The target is a putative bacterial transcriptional regulator of the XRE family.

Target sequence: MKHVKTRPKSIFAPRYIQFISDLVKIRKKKNWSQRKLAEVAKVSNCFIGRTETKERRLDLIETIDLMKHLGLSKAEIIKKIGKLL

Starting nanobody, numbered sequentially along the chain: QVQLQESGGGLVQAGGSLRLSCAASGRTLSDYDVGWFRQAPGKEREFVAAIIRGSGITNYADSVKGRFTISRDNAKNTVYLQMNSLKPEDTAVYYCAAADDLSPTDVKVYWGQGTQVTVSS

Computed backbone of the complex, before any changes:
Amino acid sequence: MKHVKTRPKSIFAPRYIQFISDLVKIRKKKNWSQRKLAEVAKVSNCFIGRTETKERRLDLIETIDLMKHLGLSKAEIIKKIGKLL
Amino acid sequence: QVQLQESGGGLVQAGGSLRLSCAASGRTLSDYDVGWFRQAPGKEREFVAAIIRGSGITNYADSVKGRFTISRDNAKNTVYLQMNSLKPEDTAVYYCAAADDLSPTDVKVYWGQGTQVTVSS
């Protein structure tokens, strides 16, 4: 069987790249290390690190939870997700 | 396990062209999604272009659409970036990257060492 066509993902998807970059900027504006975010979000340091290098893909719920832990309001989350449209 | 080596960088005047090569060893590049990134001094590494395994679908950053073309030569195990109508803003170290999906959520990315492109005005 031939491969089904795949679409660009994560590291090769400009909308995803920009989205993750925006989250990194928010963390840095708070003067938080990756370790601090990992502690707040109750995930491993590895999870945050690999998410930010885009070697670990976020699903929808993980994305929302991470934005909440970064302190984004409901309105800010909706706006940021809306930019992916 | 895959090793990537970029070449073809150099100094070029604005409006000129260059072709970058990303030659692979250790593994067959057609098994990977492959792309180009660039990093200018004081800036973060940014996406430039990618070519998707199997389908050959290409994707470009808006800043390079219409000027850059990514292609793959499976016989030479090499991916190319043809850069036309170069601008001083294109000055950067260009990196080749190959992505291996380890699972639905995990990706291993292999990076080349980079090649310098300098566009003079």

All structures and outcomes here are computed predictions, and none has been measured experimentally.

The first trial, p.Ile57Thr + p.Val109Thr, sharply decreased predicted affinity. The binder's Ile57 had only grazed the target, whereas Val109 in CDR3 had rested against target Ile11 and Glu55. Both edits made the surface more polar, but with no reliable model of the complex, the cause remained uncertain.

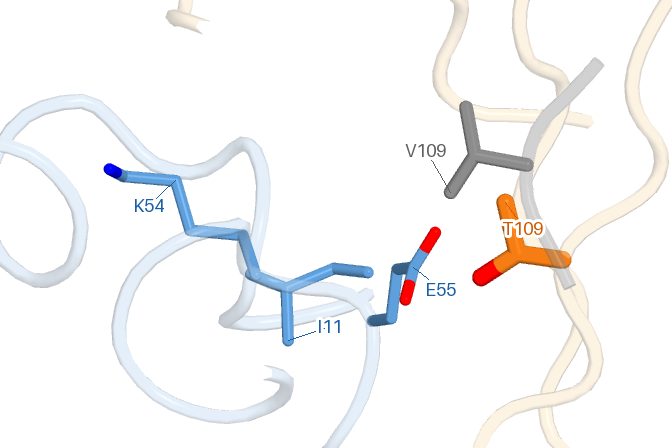
The p.Val109Thr edit near Ile11, Lys54 and Glu55, with the old side chain gray, the new one orange and target residues blue. The close-ups each come from a single predicted structure, whose polar contacts are dashed; some don't hold up in repeat predictions, and the text doesn't count them.

With p.Ile52Phe + p.Val107Ser, predicted affinity fell steeply, and no dependable binding mode emerged. In CDR2, Ile52 had lain against target Thr6 and Pro8, where a rigid ring may fit badly. Val107 had packed against target Glu55 and hydrogen-bonded to it backbone to backbone; serine offers less packing surface.

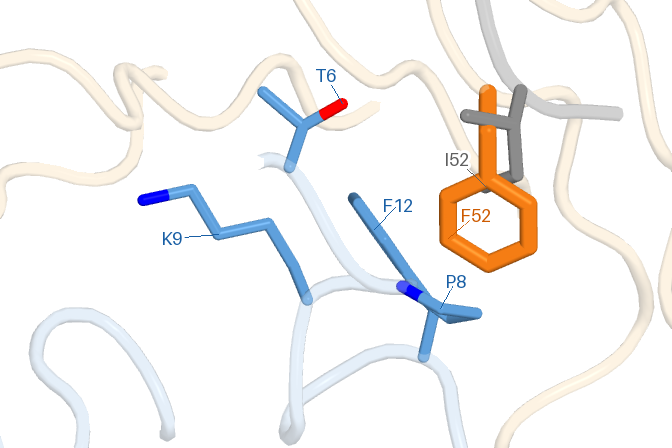
The p.Ile52Phe edit beside target Thr6, Pro8, Lys9 and Phe12.

The CDR1 pair p.Val34Met + p.Gly35Ser was computed to be highly unfavorable, leaving the nanobody's placement uncertain. Both original residues had skirted target Phe12, so larger side chains may have disturbed its seat.

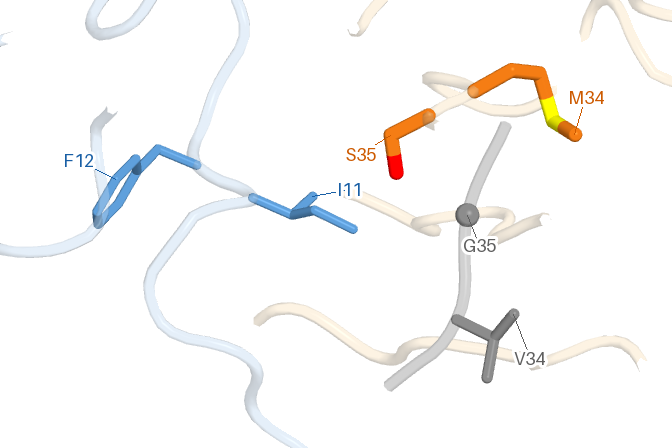
The p.Val34Met and p.Gly35Ser edits near target Ile11 and Phe12.

Next, p.Asp33Glu + p.Val107Thr gave a far poorer predicted binder, without a trustworthy structure. Asp33 in CDR1 had leaned on target Phe12. Lengthening it, or placing a hydroxyl where Val107 met target Glu55, could have upset a close fit.

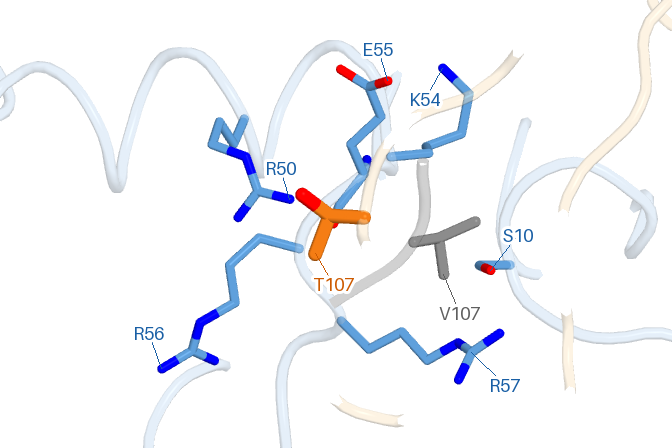
The p.Val107Thr edit, overlaid on the earlier pose, near target Lys54, Glu55 and Arg57.

Predicted affinity was essentially unchanged by p.Arg53Lys + p.Ser103Thr, and the starting design remained the running best. Lys53 and Thr103 made backbone hydrogen bonds with target Thr6 and Arg57, respectively, which their predecessors had only brushed. However, Lys53 lay near the like charge of target Lys9, and some packing on target Lys5, Pro8 and Pro14 was lost, perhaps cancelling the gains.

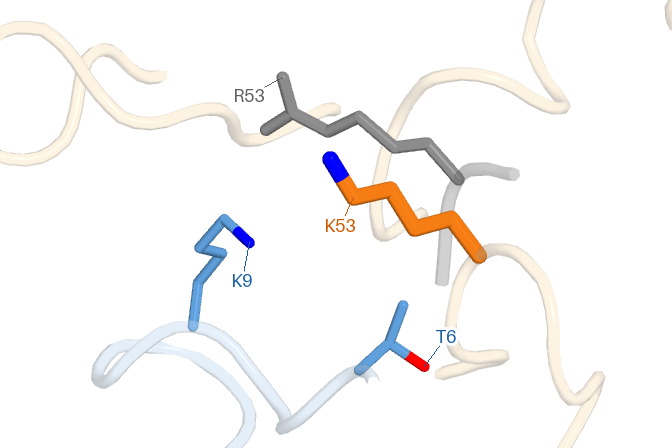
The p.Arg53Lys edit beside target Thr6 and Lys9.

The combination p.Arg53Val + p.Asp100Thr increased predicted affinity and became the running best. Val53 packed against target Thr6 and formed a backbone hydrogen bond with it. Thr100 just reached target Lys9, whereas Asp100 had lacked a steady partner. The binder's Asp33 gained a salt bridge, a hydrogen bond and packing with Lys9, although some contacts elsewhere lapsed. Removing a positive charge near this lysine plausibly helped, but the edits were not separated.

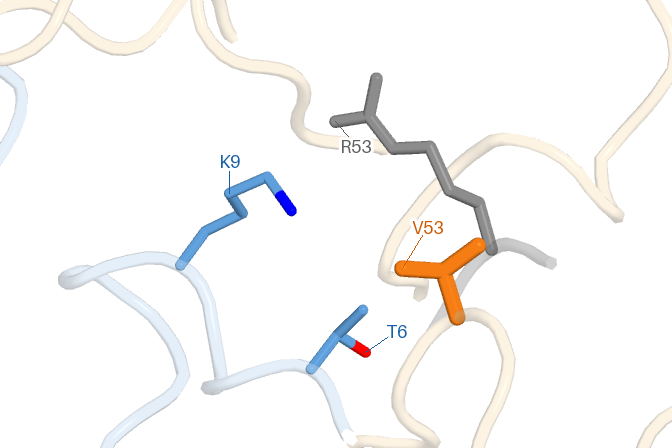
The p.Arg53Val edit beside target Thr6 and Lys9.

In the following trial, p.Asp101Trp + p.Thr105Glu was predicted to diminish binding greatly, and the complex could not be modelled reliably. Both CDR3 residues had held target Arg57, Asp101 through a salt bridge and Thr105 through backbone pairing. Tryptophan cannot supply the negative charge that complements arginine.

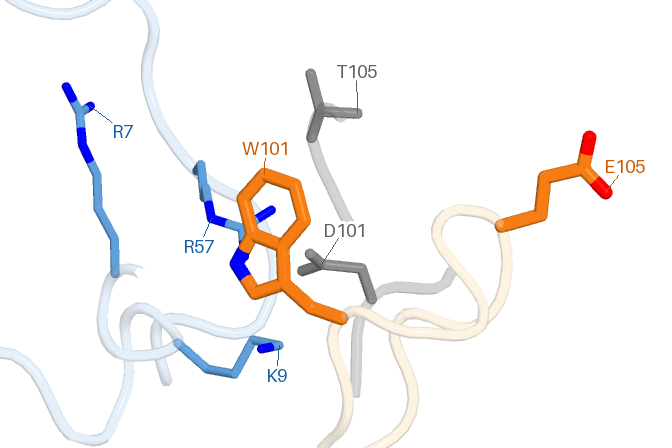
The p.Asp101Trp and p.Thr105Glu edits, overlaid on the earlier pose, near target Arg7, Lys9 and Arg57.

For p.Ala50Trp + p.Val107Ile, predicted affinity dropped far below that of the running best, with no settled pose. Ala50 in CDR2 had sat directly against target Phe12, probably leaving little room for an indole. Isoleucine was a much milder enlargement, at a position touching target Lys9 and Glu55.

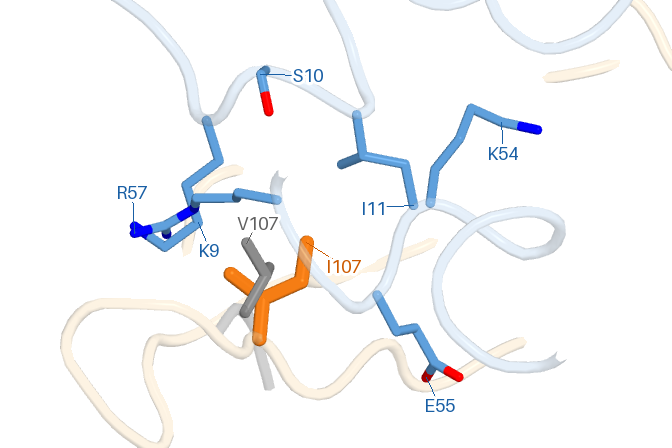
The p.Val107Ile edit among target Lys9, Ile11, Glu55 and Arg57.

A much poorer predicted binder came from p.Ser103Leu + p.Val107Met, which yielded no credible arrangement. Leucine put a hydrophobic group at the fringe of target Arg57. Methionine lacks the β-branching that may have steadied Val107 in its backbone pairing with target Glu55.

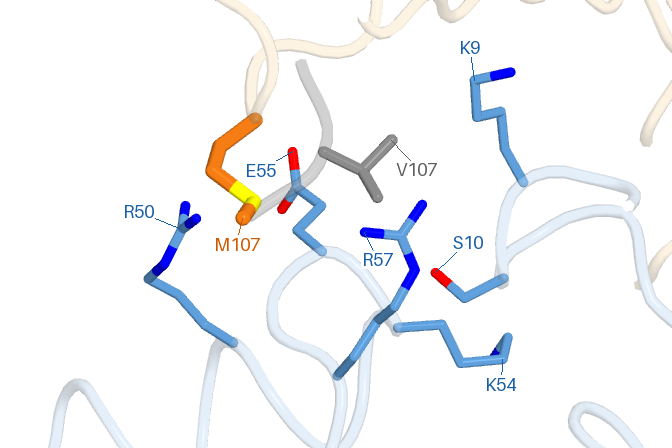
The p.Val107Met edit, overlaid on the earlier pose, near target Lys9, Glu55 and Arg57.

The edits p.Asp33Val + p.Asn59Tyr were computed to be strongly unfavorable, and the binding mode became uncertain. Valine could not reproduce the salt bridge from Asp33 to target Lys9. Tyrosine replaced a compact CDR2 amide that had hydrogen-bonded to the backbone of target Phe12 and lain against Pro14.

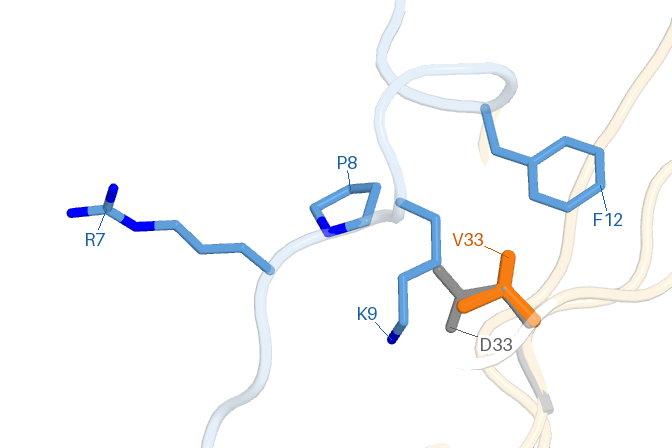
The p.Asp33Val edit, overlaid on the earlier pose, near target Pro8, Lys9 and Phe12.

Predicted affinity plunged with p.Asp101Tyr + p.Val109Arg, for which no reliable complex was obtained. Tyrosine removed the acid paired with target Arg57, while arginine brought positive charge to a hydrophobic contact with target Ile11, on an already basic surface. Either could explain the loss.

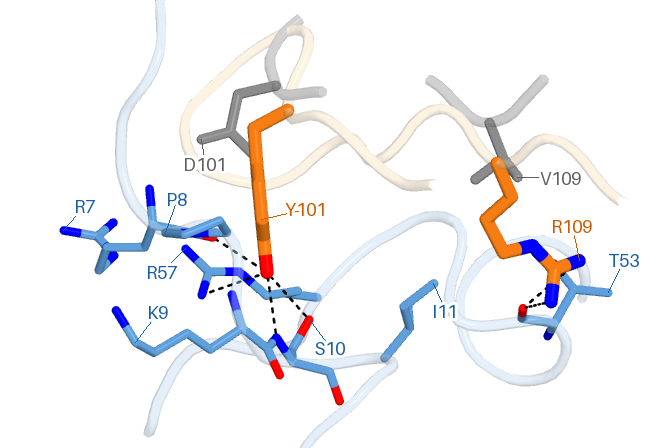
The p.Asp101Tyr and p.Val109Arg edits near target Lys9, Ile11 and Arg57.

Introducing p.Val34Leu + p.Ser55Tyr decreased predicted affinity. Leu34 stayed marginal to target Phe12. Unlike the serine, Tyr55 in CDR2 packed against target Val4 and Thr6 and hydrogen-bonded to the Val4 backbone. These added contacts did not explain the decline.

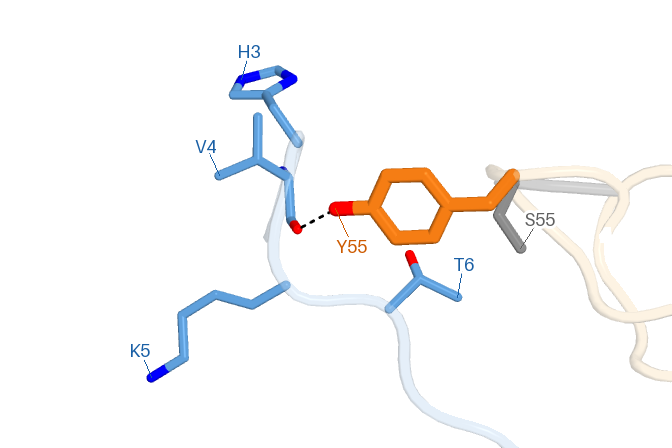
The p.Ser55Tyr edit beside target His3, Val4, Lys5 and Thr6.

With p.Pro104Asp + p.Val107Ile, predicted affinity rose, and both edits were carried forward. Asp104 retained the proline's backbone hydrogen bond to target Arg57 and added negative charge nearby, though no salt bridge. Ile107 kept the valine's contacts and also reached target Ile11. The binder's Ser103 gained a backbone hydrogen bond to target Arg57, and Asp106 settled against target Arg56. Isoleucine was thus acceptable here, suggesting that Trp50 had caused the earlier setback.

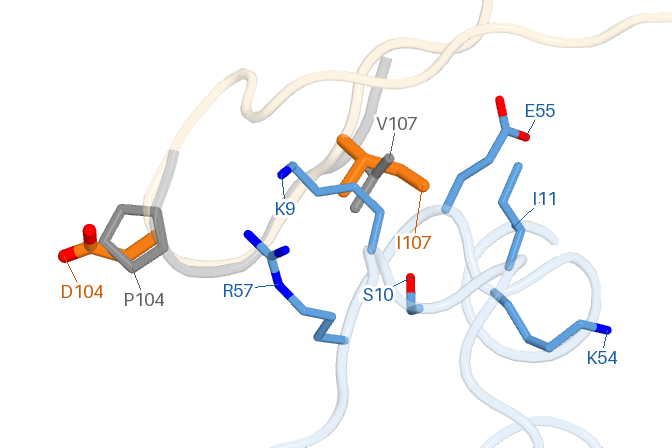
The p.Pro104Asp and p.Val107Ile edits near target Lys9, Ile11, Glu55 and Arg57.

The pair p.Asn59Asp + p.Ala97Pro was predicted to diminish binding. Pro97 in CDR3 pressed more closely on target Phe12, but Asp59 lost the hydrogen bond to that residue's backbone, presumably because a carboxylate lacks asparagine's donor group. A salt bridge from framework Glu44 to target Lys28 also disappeared.

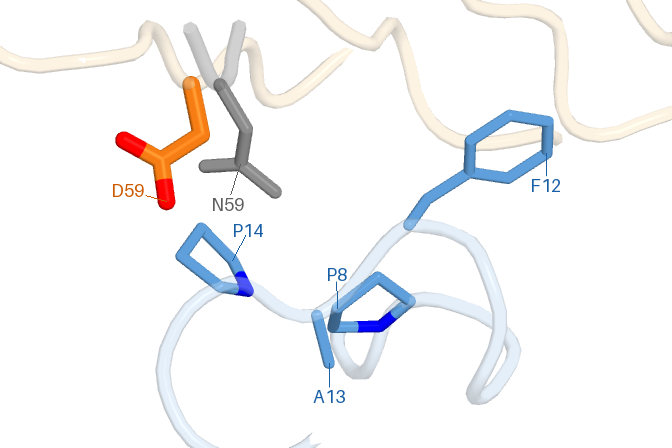
The p.Asn59Asp edit near target Pro8, Phe12, Ala13 and Pro14.

After p.Gly54Ser + p.Asp101Leu, predicted affinity fell. Ser54 in CDR2 came just within reach of target Lys5, and its neighbors gained contacts. Leu101 still lay against target Lys9 but forfeited the salt bridge with Arg57. As with tryptophan and tyrosine, the missing charge was a likely cause.

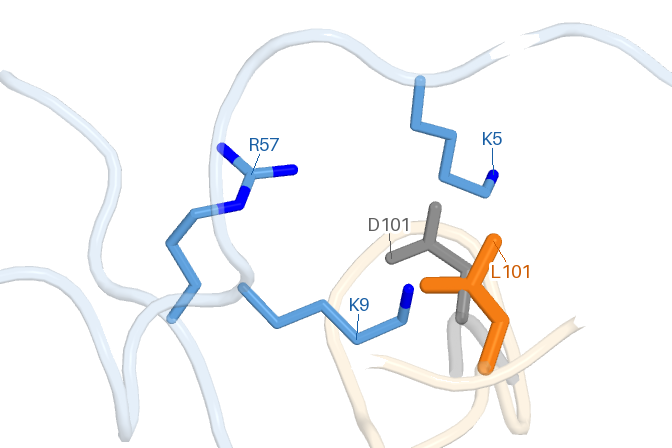
The p.Asp101Leu edit near target Lys5, Lys9 and Arg57.

The variant p.Ile52Asp + p.Asp104Glu was a poorer predicted binder. Asp52 hydrogen-bonded to target Thr6 but gave up the isoleucine's nonpolar contact with Pro8. Glu104 lost the backbone hydrogen bond to target Arg57, and the binder's Asn59 released target Phe12 and Pro14. Extra negative charge apparently could not compensate.

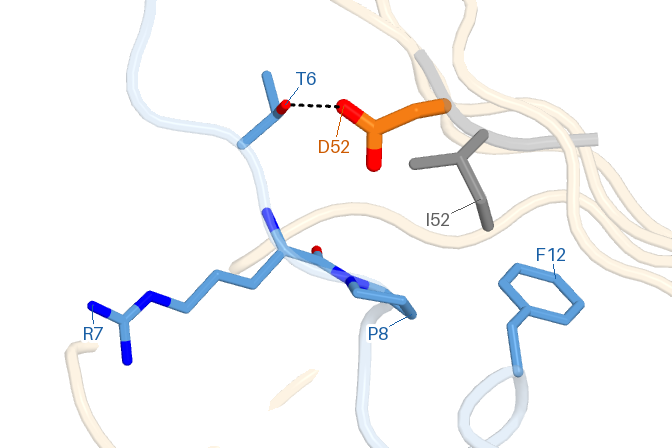
The p.Ile52Asp edit beside target Thr6, Arg7, Pro8 and Phe12.

The edits p.Asp106Tyr + p.Val109Tyr were predicted to boost binding, giving a new running best. Tyr106 surrendered a salt bridge with target Arg50 but packed against both Arg50 and Arg56, as aromatic rings often do with arginine. Tyr109 kept the contact with target Ile11, extended to Lys54 and Glu55, and hydrogen-bonded to the Lys54 backbone. This broader coverage seemingly outweighed some packing lost by the binder's Ile107, though neither tyrosine was tried alone.

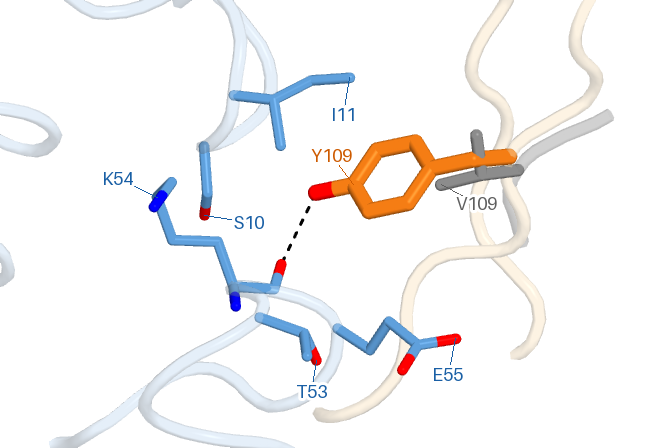
The p.Val109Tyr edit beside target Ile11, Lys54 and Glu55.

The combination p.Gly35Leu + p.Ile52Gly was computed to be unfavorable. Leu35 reached target Phe12, but framework Phe37 and Phe47 both lost hold of it, suggesting that leucine displaced established packing. Gly52, lacking a side chain, only skimmed target Pro8.

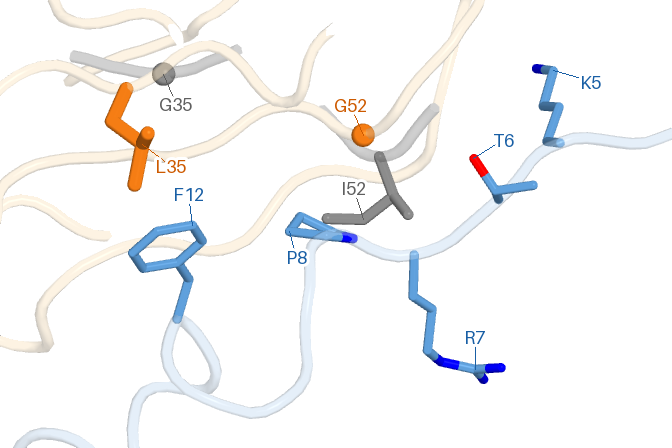
The p.Gly35Leu and p.Ile52Gly edits near target Thr6, Pro8 and Phe12.

Predicted affinity decreased sharply with p.Ile57Thr + p.Tyr109Thr. Neither residue at binder position 57 engaged the target consistently. Thr109 still touched target Ile11 but lost the packing on Lys54 and Glu55 and the hydrogen bond, making the missing tyrosine the likelier cause.

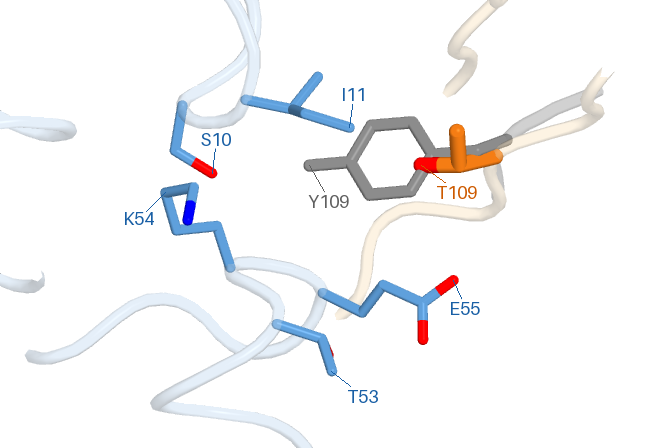
The p.Tyr109Thr edit beside target Ile11, Lys54 and Glu55.

The best design overall carried p.Arg53Val + p.Asp100Thr + p.Pro104Asp + p.Asp106Tyr + p.Val107Ile + p.Val109Tyr. It was a far better predicted binder than the starting nanobody, with a confidently modelled interface.

Final sequence: QVQLQESGGGLVQAGGSLRLSCAASGRTLSDYDVGWFRQAPGKEREFVAAIIVGSGITNYADSVKGRFTISRDNAKNTVYLQMNSLKPEDTAVYYCAAATDLSDTYIKYYWGQGTQVTVSS

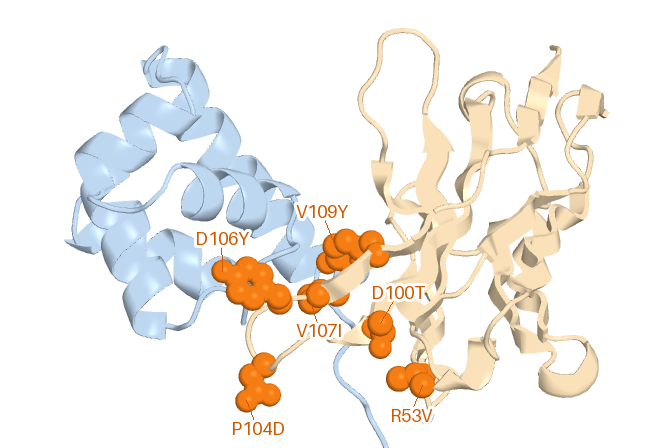
The final complex, with the target pale blue, the binder pale orange and side chains that differ from the start as orange spheres.

For this target, the predictions favor a snug hydrophobic seat for its Ile11 and Phe12, built from the binder's Phe37, Phe47 and Trp111 and the small Ala50, Ala97 and Ala99, with Gly35 leaving room. Beside it, they favor aliphatic Ile52 against target Pro8, an uncharged residue such as valine at binder position 53, and the Asn59 amide at the target's Phe12 backbone.

The target's Lys9 and Arg57 appear to want short acids, supplied by the binder's Asp33 and Asp101. CDR3 does best in the models with backbone bonds from Asp104 and Thr105 to target Arg57, and from a β-branched hydrophobic residue at 107 to target Glu55. Tyrosines suit binder position 106, against target Arg50 and Arg56, and position 109, spanning target Ile11, Lys54 and Glu55.

Since edits came in pairs, these preferences remain inferences. The predictions argue against crowding target Phe12, removing the binder's acids at 33 or 101, putting small polar residues at 107 or 109, and adding positive charge opposite this basic surface.